Student: The target is a TIGR03757 family integrating conjugative element protein from Betaproteobacteria: MKRRILIAAAVCSAGAVWAQGAPSVTTVEVFANSATNLSTPSQPPYVLQVYRVDALAQLGRQFSARLPANEAQARAYMQQQEAQIRARYKDQITQAANGMSLAMHYRLTRLPAVVVNREAVIYGVADVQHAVGLYQQSKARGAR

The starting minibinder is: MKKKKTKELEELAISLAFEILVAFVMTDIKFRKDYPDSDDEDDFTEYLMAIFRKDPELQKKMKKFQKLYFKFLEEN

Here is the predicted structure of the unmutated complex.
């Protein structure tokens, strides 16, 4: 069977293969440290969310660097500034807290991690399209 | 009515997120006291994760935040 050329041509039409019968991907959640270089699709056919899991810790360090080492004084300053901090950093705080909360919910043990359809975790893959492909390949083998 | 409830959910979620931020600020202050010569980001990350895994009140706050914020996102 001499189908070597056909395999190369099938790669060019891979988009058509994900039609009906292939596992549907509706959500993809990516978890990484800020330093990780991620490769993400520009127009994904699914809902894509990227969470920098260290974002809340990084924001916390910005504050702690300017606060007294005394914990009671530092807590008092944070509480005194709560309204200004919430007003200025609302989106950063909530997005970062959501990412950390989801990482805890999924019991993630390593980064980077890609969670597909809120059910499957792919570790150690910074290329999101590749991680989704691994998910789809795994589901295709299980479903047969 | 829907917008008022959505705003209440967001405000509750932000309040919890701020309390989580304060917890991380206190943790970083303690890390700097315990390891004053460390400039290794991995050391701090391990310190933080160890505290997170052993702090049930922080975990409870994060789960409550997730529920409120997820509900807010569903309504938007």
């Amino acid at each position: 069977m001499k189908r070597r050329i056909l395999i190369a041509a099938a790669v060019c039409s891979a988009g058509a293969v994900w039609a009906q019968g292939a596992p549907s991907v509706t959500t993809v959640e990516v978890f990484a440290n800020s330093a990780t270089n991620l490769s993400t699709p520009s127009q994904p056919p699914y809902v894509l969310q990227v969470y920098r899991v260290d974002a809340l810790a990084q924001l916390g360090r910005q504050f702690s660097a300017r606060l007294p080492a005394n914990e009671a004084q530092a807590r008092a300053y944070m509480q005194q500034q709560e309204a200004q901090i919430r007003a200025r950093y609302k989106d950063q705080i909530t997005q970062a807290a959501n990412g950390m909360s989801l990482a805890m919910h999924y019991r993630l043990t390593r980064l980077p991690a890609v969670v597909v359809n809120r059910e499957a975790v792919i570790y150690g893959v910074a290329d999101v399209q590749h991680a989704v492909g691994l998910y789809q390949q795994s589901k295709a083998r299980g479903a047969r | 009515m829907k917008k008022k409830k959505t705003k209440e959910l967001e405000e509750l979620a932000i309040s919890l997120a701020f309390e989580i931020l304060v917890a991380f600020v206190m943790t970083d202050i303690k890390f700097r006291k315990d390891y004053p010569d460390s400039d290794d980001e991995d050391d701090f990350t391990e310190y933080l994760m160890a505290i997170f895994r052993k702090d049930p009140e922080l975990q409870k706050k994060m789960k409550k935040f997730q529920k409120l914020y997820f509900k807010f996102l569903e309504e938007n």

Tutor: All structures and effects here come from a prediction model, so real binding may differ.

Student: Would you expect changing the binder's alanine 17 to glutamate and glutamine 66 to arginine to help it engage the target?

Tutor: No, it should hinder engagement greatly. Ala17 sits against target Ile93, and Gln66 against target Ser101. The variant has no reliable pose, so crowding near Ile93 is only a guess.

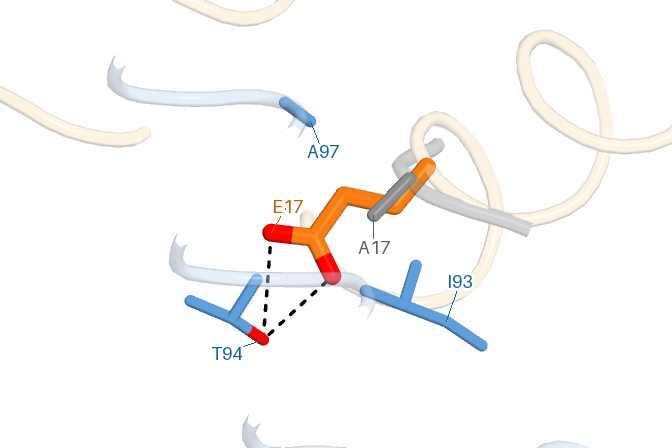
Alanine 17 to glutamate beside target Ile93, Thr94 and Ala97, with the old side chain gray, the new orange and the target blue. Here and below, any dashes link polar atoms that lie close in one sampled model; the text counts only contacts that most of the models share.

Student: Would arginine 32 to asparagine with phenylalanine 52 to tryptophan leave binding unaffected?

Tutor: Yes, predicted binding is essentially unchanged. Arg32 only grazes the target, and Trp52 adds target Met100 to its Met104 contact without evident benefit.

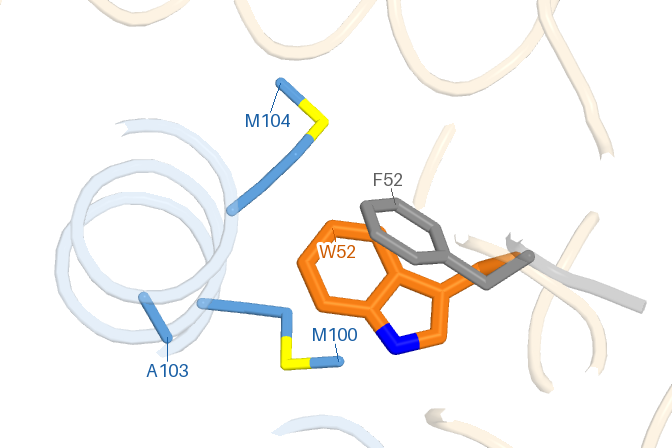
Phenylalanine 52 to tryptophan near target Met100 and Met104.

Student: Is the variant with leucine 21 to isoleucine and tyrosine 69 to glutamate stronger or weaker?

Tutor: Weaker, the model predicts. Ile21, branching nearer the backbone, loses target Leu59 and Met78. Glu69 hydrogen-bonds to target Ser101 but leaves Thr94. Either substitution could be responsible.

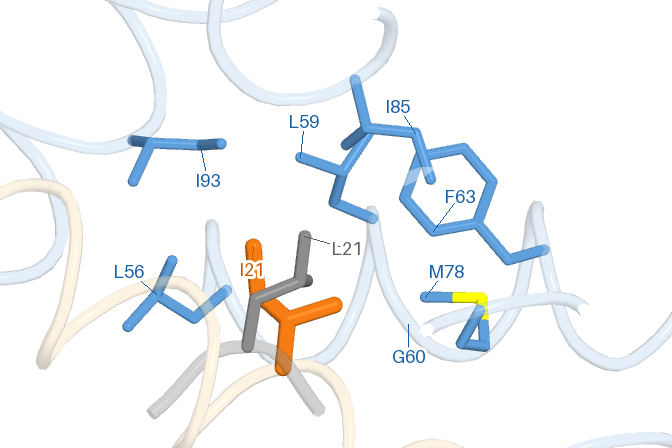
Leucine 21 to isoleucine among target Leu56, Leu59, Phe63, Met78 and Ile93.

Student: Would isoleucine 20 to valine, valine 25 to phenylalanine, isoleucine 29 to leucine and glutamine 66 to phenylalanine help?

Tutor: No, they should hurt badly, leaving no trustworthy pose. Val25 fits against target Gly60, Ser64 and Met78, where a ring may lack room, but no substitution is isolated.

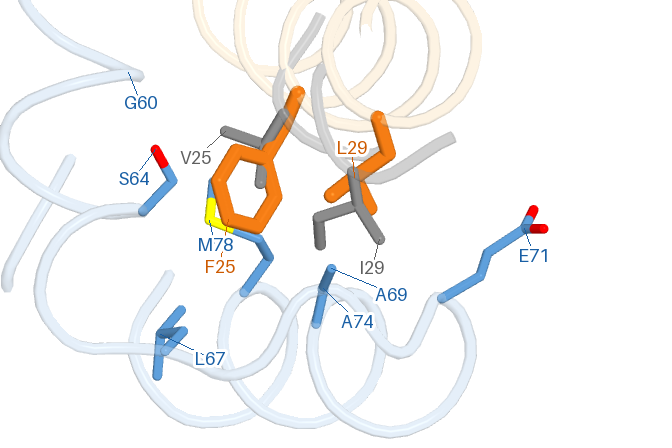
Valine 25 to phenylalanine and isoleucine 29 to leucine near target Gly60, Ser64 and Ala69.

Student: Is binding unaffected by glutamate 11 to lysine with arginine 32 to proline?

Tutor: Essentially, by prediction. Lys11 gives up the salt bridge to target Arg86, which therefore seems dispensable, and Pro32 has no lasting contact.

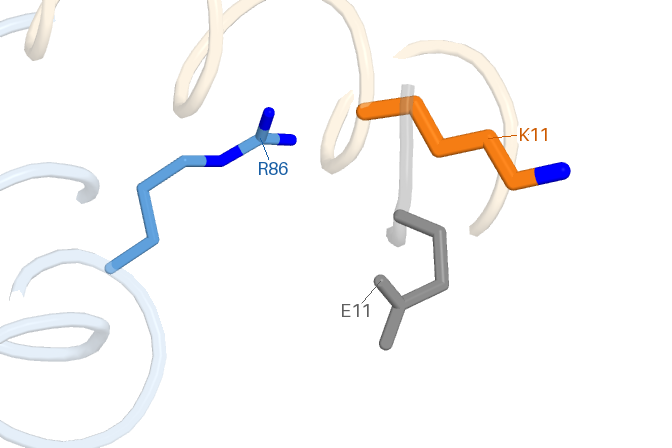
Glutamate 11 to lysine near target Arg86.

Student: Do phenylalanine 18 to tyrosine and methionine 49 to glutamine make a stronger or weaker binder?

Tutor: Stronger, in the model, and this becomes the best design so far. Tyr18 keeps the ring's packing against target Met78, Glu82, Ile85 and Arg86, and adds a hydrogen bond to Met78's backbone. Binder position 49 makes no persistent contact either way, so tyrosine is the likelier contributor.

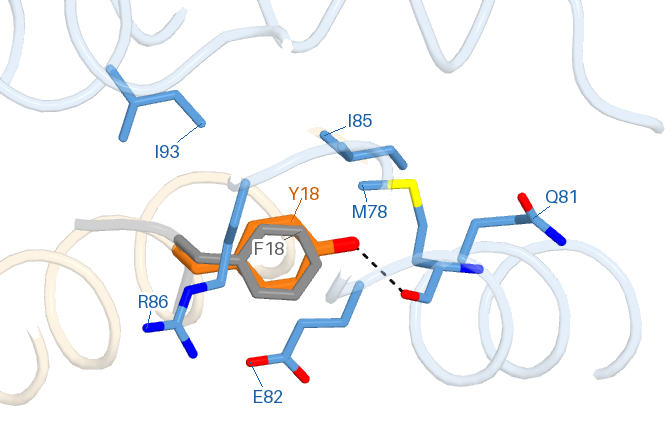
Phenylalanine 18 to tyrosine beside target Met78, Glu82, Ile85 and Arg86.

Student: Would valine 25 to histidine with glutamine 66 to lysine improve engagement?

Tutor: No, engagement should fall sharply, and the pose becomes uncertain. Again something bulky replaces Val25 opposite target Gly60, though Gln66's hydrogen bond to target Ser101 is also at stake.

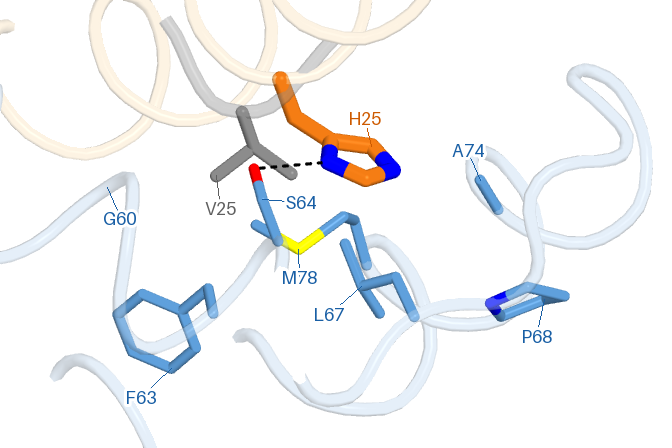
Valine 25 to histidine near target Gly60, Phe63 and Ser64.

Student: Would tyrosine 18 to valine and lysine 63 to phenylalanine leave binding as it is?

Tutor: No, predicted binding drops steeply. Val18 loses target Met78, Ile85 and the hydrogen bond, probably because it is too short. Phe63 on the binder gains packing with target Met104, evidently no rescue.

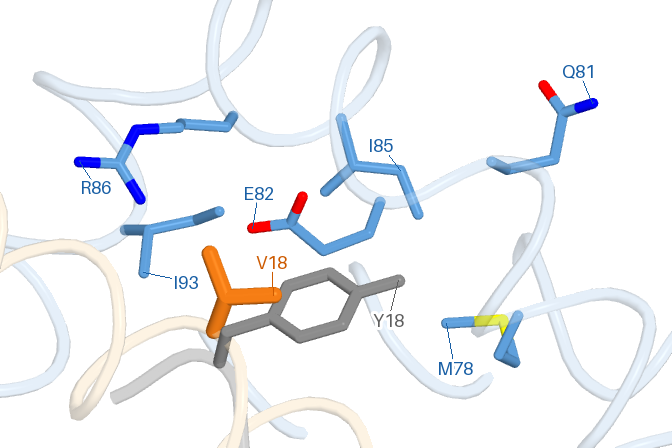
Tyrosine 18 to valine beside target Met78, Glu82, Ile85 and Arg86.

Student: How does glutamate 41 to proline with phenylalanine 70 to isoleucine compare with the best design so far?

Tutor: It is predicted to be about on par. Pro41 surrenders a salt bridge to target Arg61 and a hydrogen bond to Gln58, while position 70 trades target Leu102 for His105. Neither original contact set looks essential.

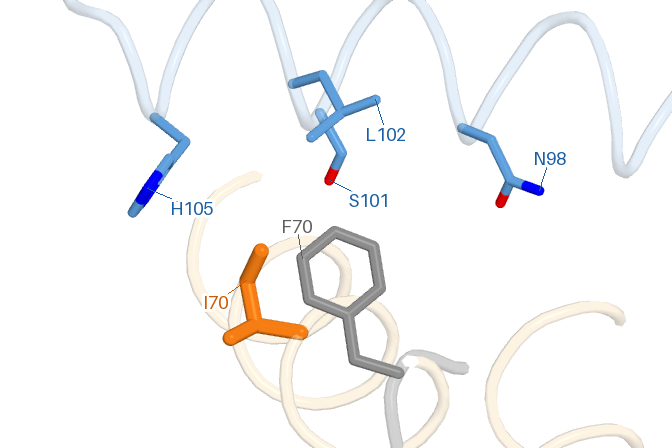
Phenylalanine 70 to isoleucine near target Leu102 and His105.

Student: Would you expect alanine 17 to valine and leucine 21 to glutamate to help?

Tutor: No, they should be a major hindrance. Val17 packs more closely on target Leu56, Ile93 and Ala97, but Glu21 loses Leu56 and Ile93. Despite a hydrogen bond to target Gly60's backbone, a charge in this greasy patch is probably costly.

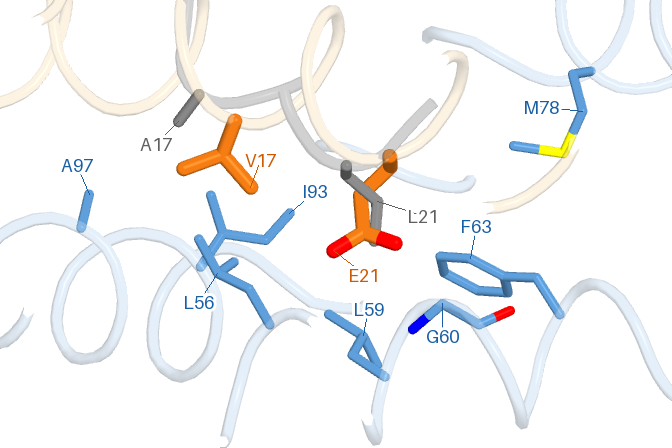
Leucine 21 to glutamate and alanine 17 to valine among target Leu56, Phe63, Ile93 and Ala97.

Student: Is binding indifferent to lysine 33 to leucine, phenylalanine 44 to proline, glutamine 59 to histidine and tyrosine 69 to leucine?

Tutor: No, it is expected to drop. Leu33 settles on target Ala69, but position 44 leaves target Arg61 for Val53 and Leu111, and Leu69 loses target Thr94. Proline may distort the second helix, though the cause is unresolved.

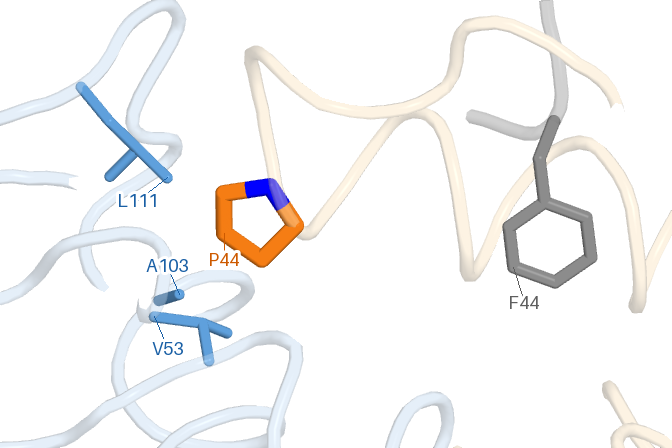
Phenylalanine 44 to proline near target Val53 and Leu111, with the old binder overlaid on the new pose.

Student: Is glutamate 10 to lysine with glutamate 11 to glutamine stronger or weaker?

Tutor: Weaker, by prediction. The salt bridges to target Lys90 and Arg86 both disappear. Since Glu11 seemed expendable earlier, I suspect Lys10, which brings positive charge toward a positive patch.

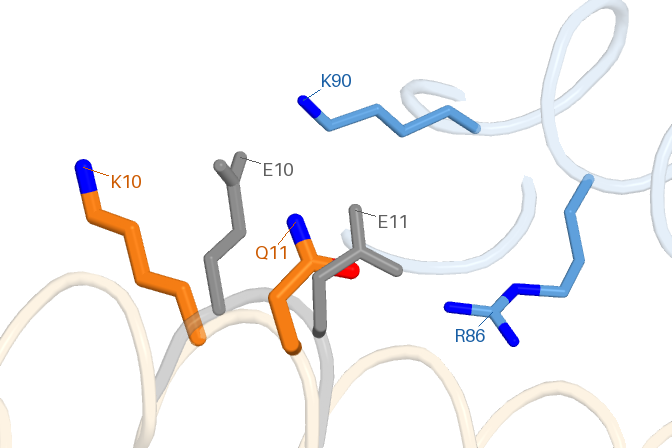
Glutamate 10 to lysine and glutamate 11 to glutamine near target Arg86 and Lys90.

Student: Would isoleucine 14 to threonine, tyrosine 18 to glutamine, tyrosine 69 to histidine and phenylalanine 70 to threonine aid engagement?

Tutor: No, they should hinder it. Gln18 hydrogen-bonds to target Glu82 and Arg86 but abandons Met78 and Ile85. Thr14 loses target Thr94, and Thr70 loses Leu102. New polar bonds, including His69's to target Ser101, apparently cannot replace the packing.

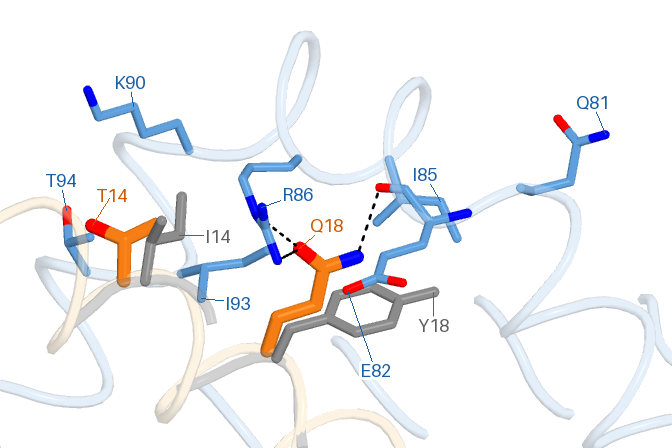
Tyrosine 18 to glutamine and isoleucine 14 to threonine near target Glu82, Arg86 and Lys90.

Student: Would glutamate 10 to lysine, glutamine 49 to asparagine, glutamine 59 to glutamate and methionine 62 to glutamine leave binding unchanged?

Tutor: No, modelled binding falls. The bridge to target Lys90 goes again, and Gln62 loses target Ser101 while placing a polar group against Met100 and Met104. Either could matter; binder positions 49 and 59 stay clear of the target.

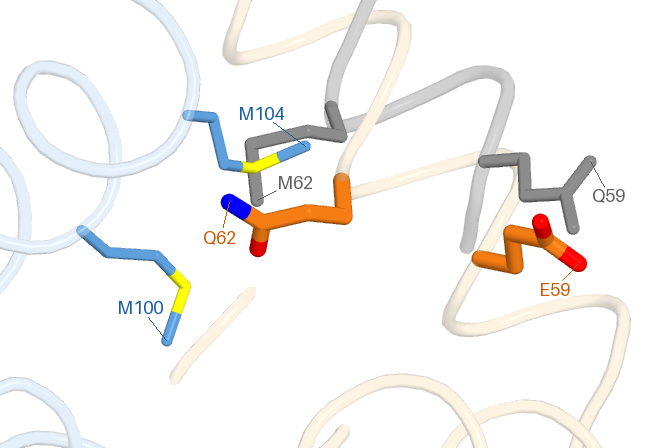
Methionine 62 to glutamine and glutamine 59 to glutamate with target Met100 and Met104, the old binder overlaid on the new pose.

Student: Does leucine 48 to valine with phenylalanine 65 to histidine strengthen or weaken binding?

Tutor: Neither, according to the model. Leu48 hardly reaches the target. His65 keeps target Ala97 and Asn98 and adds hydrogen bonds to Asn98 and Ser101, perhaps offset by packing lost at binder Leu21 and Phe24.

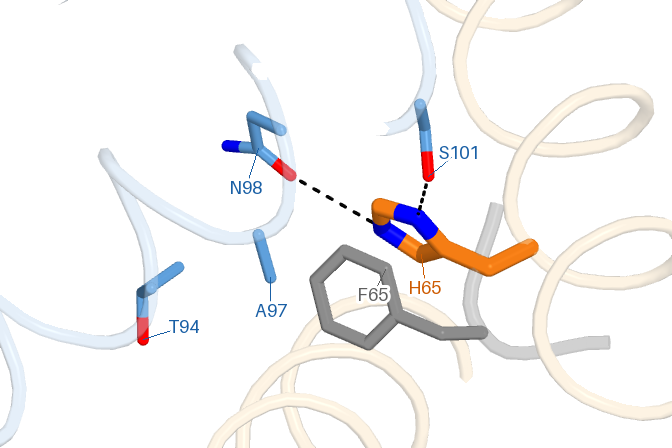
Phenylalanine 65 to histidine beside target Ala97, Asn98 and Ser101.

Student: Would leucine 21 to phenylalanine with glutamate 41 to proline help?

Tutor: Yes, it should, and both carry forward into the best design so far. Phe21 retains target Leu56, Leu59, Phe63 and Ile93 and also reaches Gly60 and Met78. Pro41 has no stable contact and appeared in a neutral variant, so fuller hydrophobic packing is the likelier explanation.

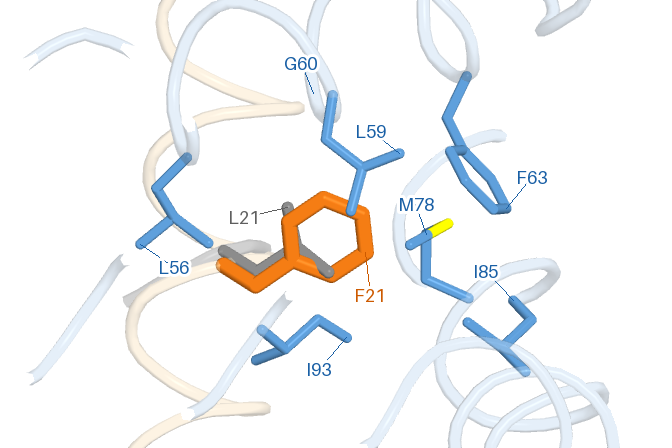
Leucine 21 to phenylalanine among target Leu56, Leu59, Gly60, Phe63, Met78 and Ile93.

Student: Is binding unaffected by tyrosine 69 to phenylalanine with leucine 73 to tyrosine?

Tutor: Yes, it is predicted to stay level. Phe69 exchanges target Thr94 for Ser101 and Leu102, and Tyr73 hydrogen-bonds to target Glu29, Tyr106 and Arg118. The contacts don't explain why that brings no gain.

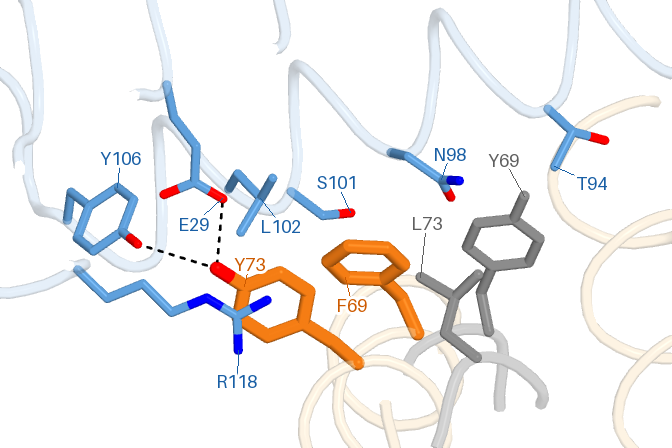
Tyrosine 69 to phenylalanine and leucine 73 to tyrosine near target Glu29, Leu102, Tyr106 and Arg118.

Student: Is alanine 17 to glutamine with aspartate 28 to glutamate stronger or weaker?

Tutor: Much weaker, the model predicts. The longer Glu28 keeps the salt bridge to target Arg61 but loses the hydrogen bond and packing with Ser64. Gln17 hydrogen-bonds to target Thr94, yet its bulk may displace the first helix.

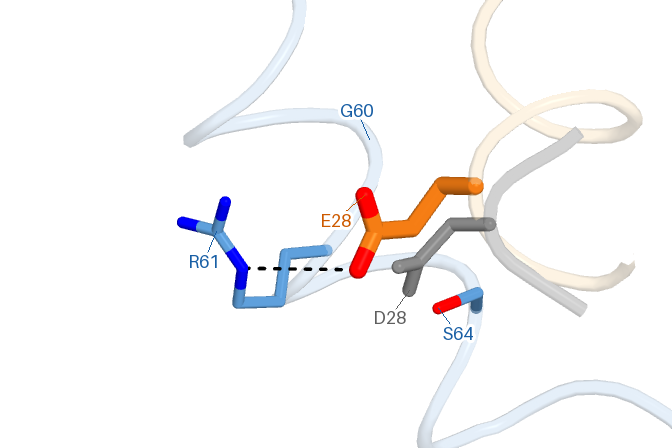
Aspartate 28 to glutamate beside target Arg61 and Ser64.

Student: Would methionine 26 to tyrosine, phenylalanine 65 to histidine, glutamine 66 to lysine and phenylalanine 70 to isoleucine help?

Tutor: Yes, they should, and all are kept. Tyr26 holds target Arg75 and trades Ala74 for Met78. His65 hydrogen-bonds to target Ser101, Lys66 extends along Met104 and His105, and Ile70 meets His105. None can be credited alone, but tolerating Lys66 here points to His25 as the earlier problem.

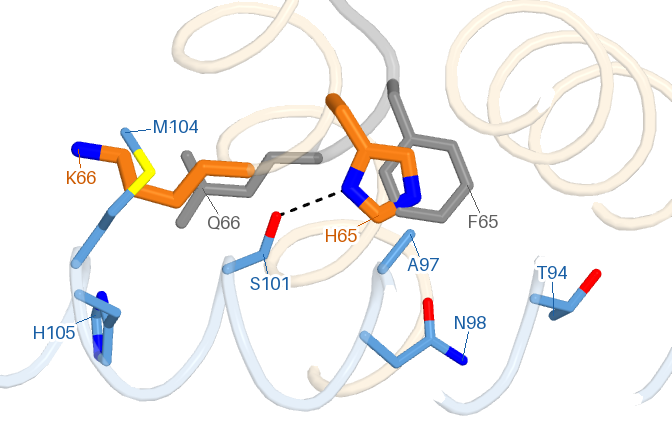
Phenylalanine 65 to histidine and glutamine 66 to lysine near target Asn98, Ser101, Met104 and His105.

Student: Which design is best overall?

Tutor: That variant, predicted to bind far better than the start, with a confidently modelled interface: MKKKKTKELEELAISLAYEIFVAFVYTDIKFRKDYPDSDDPDDFTEYLQAIFRKDPELQKKMKKHKKLYIKFLEEN

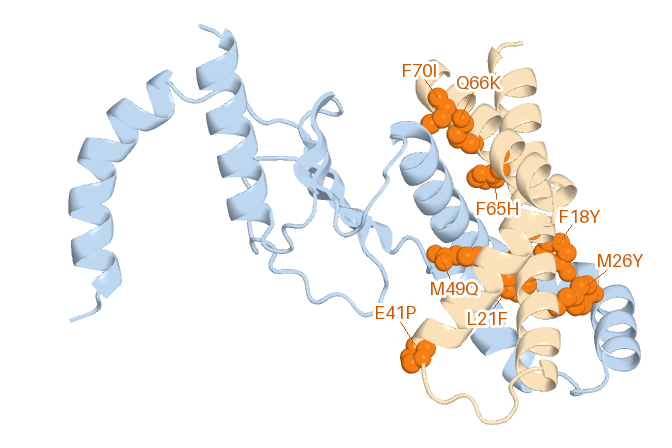
The final complex, target pale blue and binder pale orange, with side chains differing from the start as orange spheres.

Student: What does this target want from a binder?

Tutor: The predictions favor a first helix anchored by aromatic rings: Phe21 against target Leu56, Leu59, Phe63 and Ile93, and Tyr18 along target Glu82, Ile85 and Arg86. Tyr18's hydrogen bond is absent from the final model, so its packing seems the lasting feature. Binder Phe24 covers target Leu56 and Met100, and Asp28 has the reach to pair with both target Arg61 and Ser64.

On the third helix, they favor a hydrophobic Met62 against target Met100 and Met104 and an aromatic residue at 69, and they accommodate His65 and Lys66 around target Ser101. The binder's salt bridges from positions 10, 11 and 41 appear optional.

They disfavor enlarging binder Ala17 or Val25, removing the ring at 18, charge at 21, lysine at 10 and lengthening Asp28, although each of these came alongside other substitutions.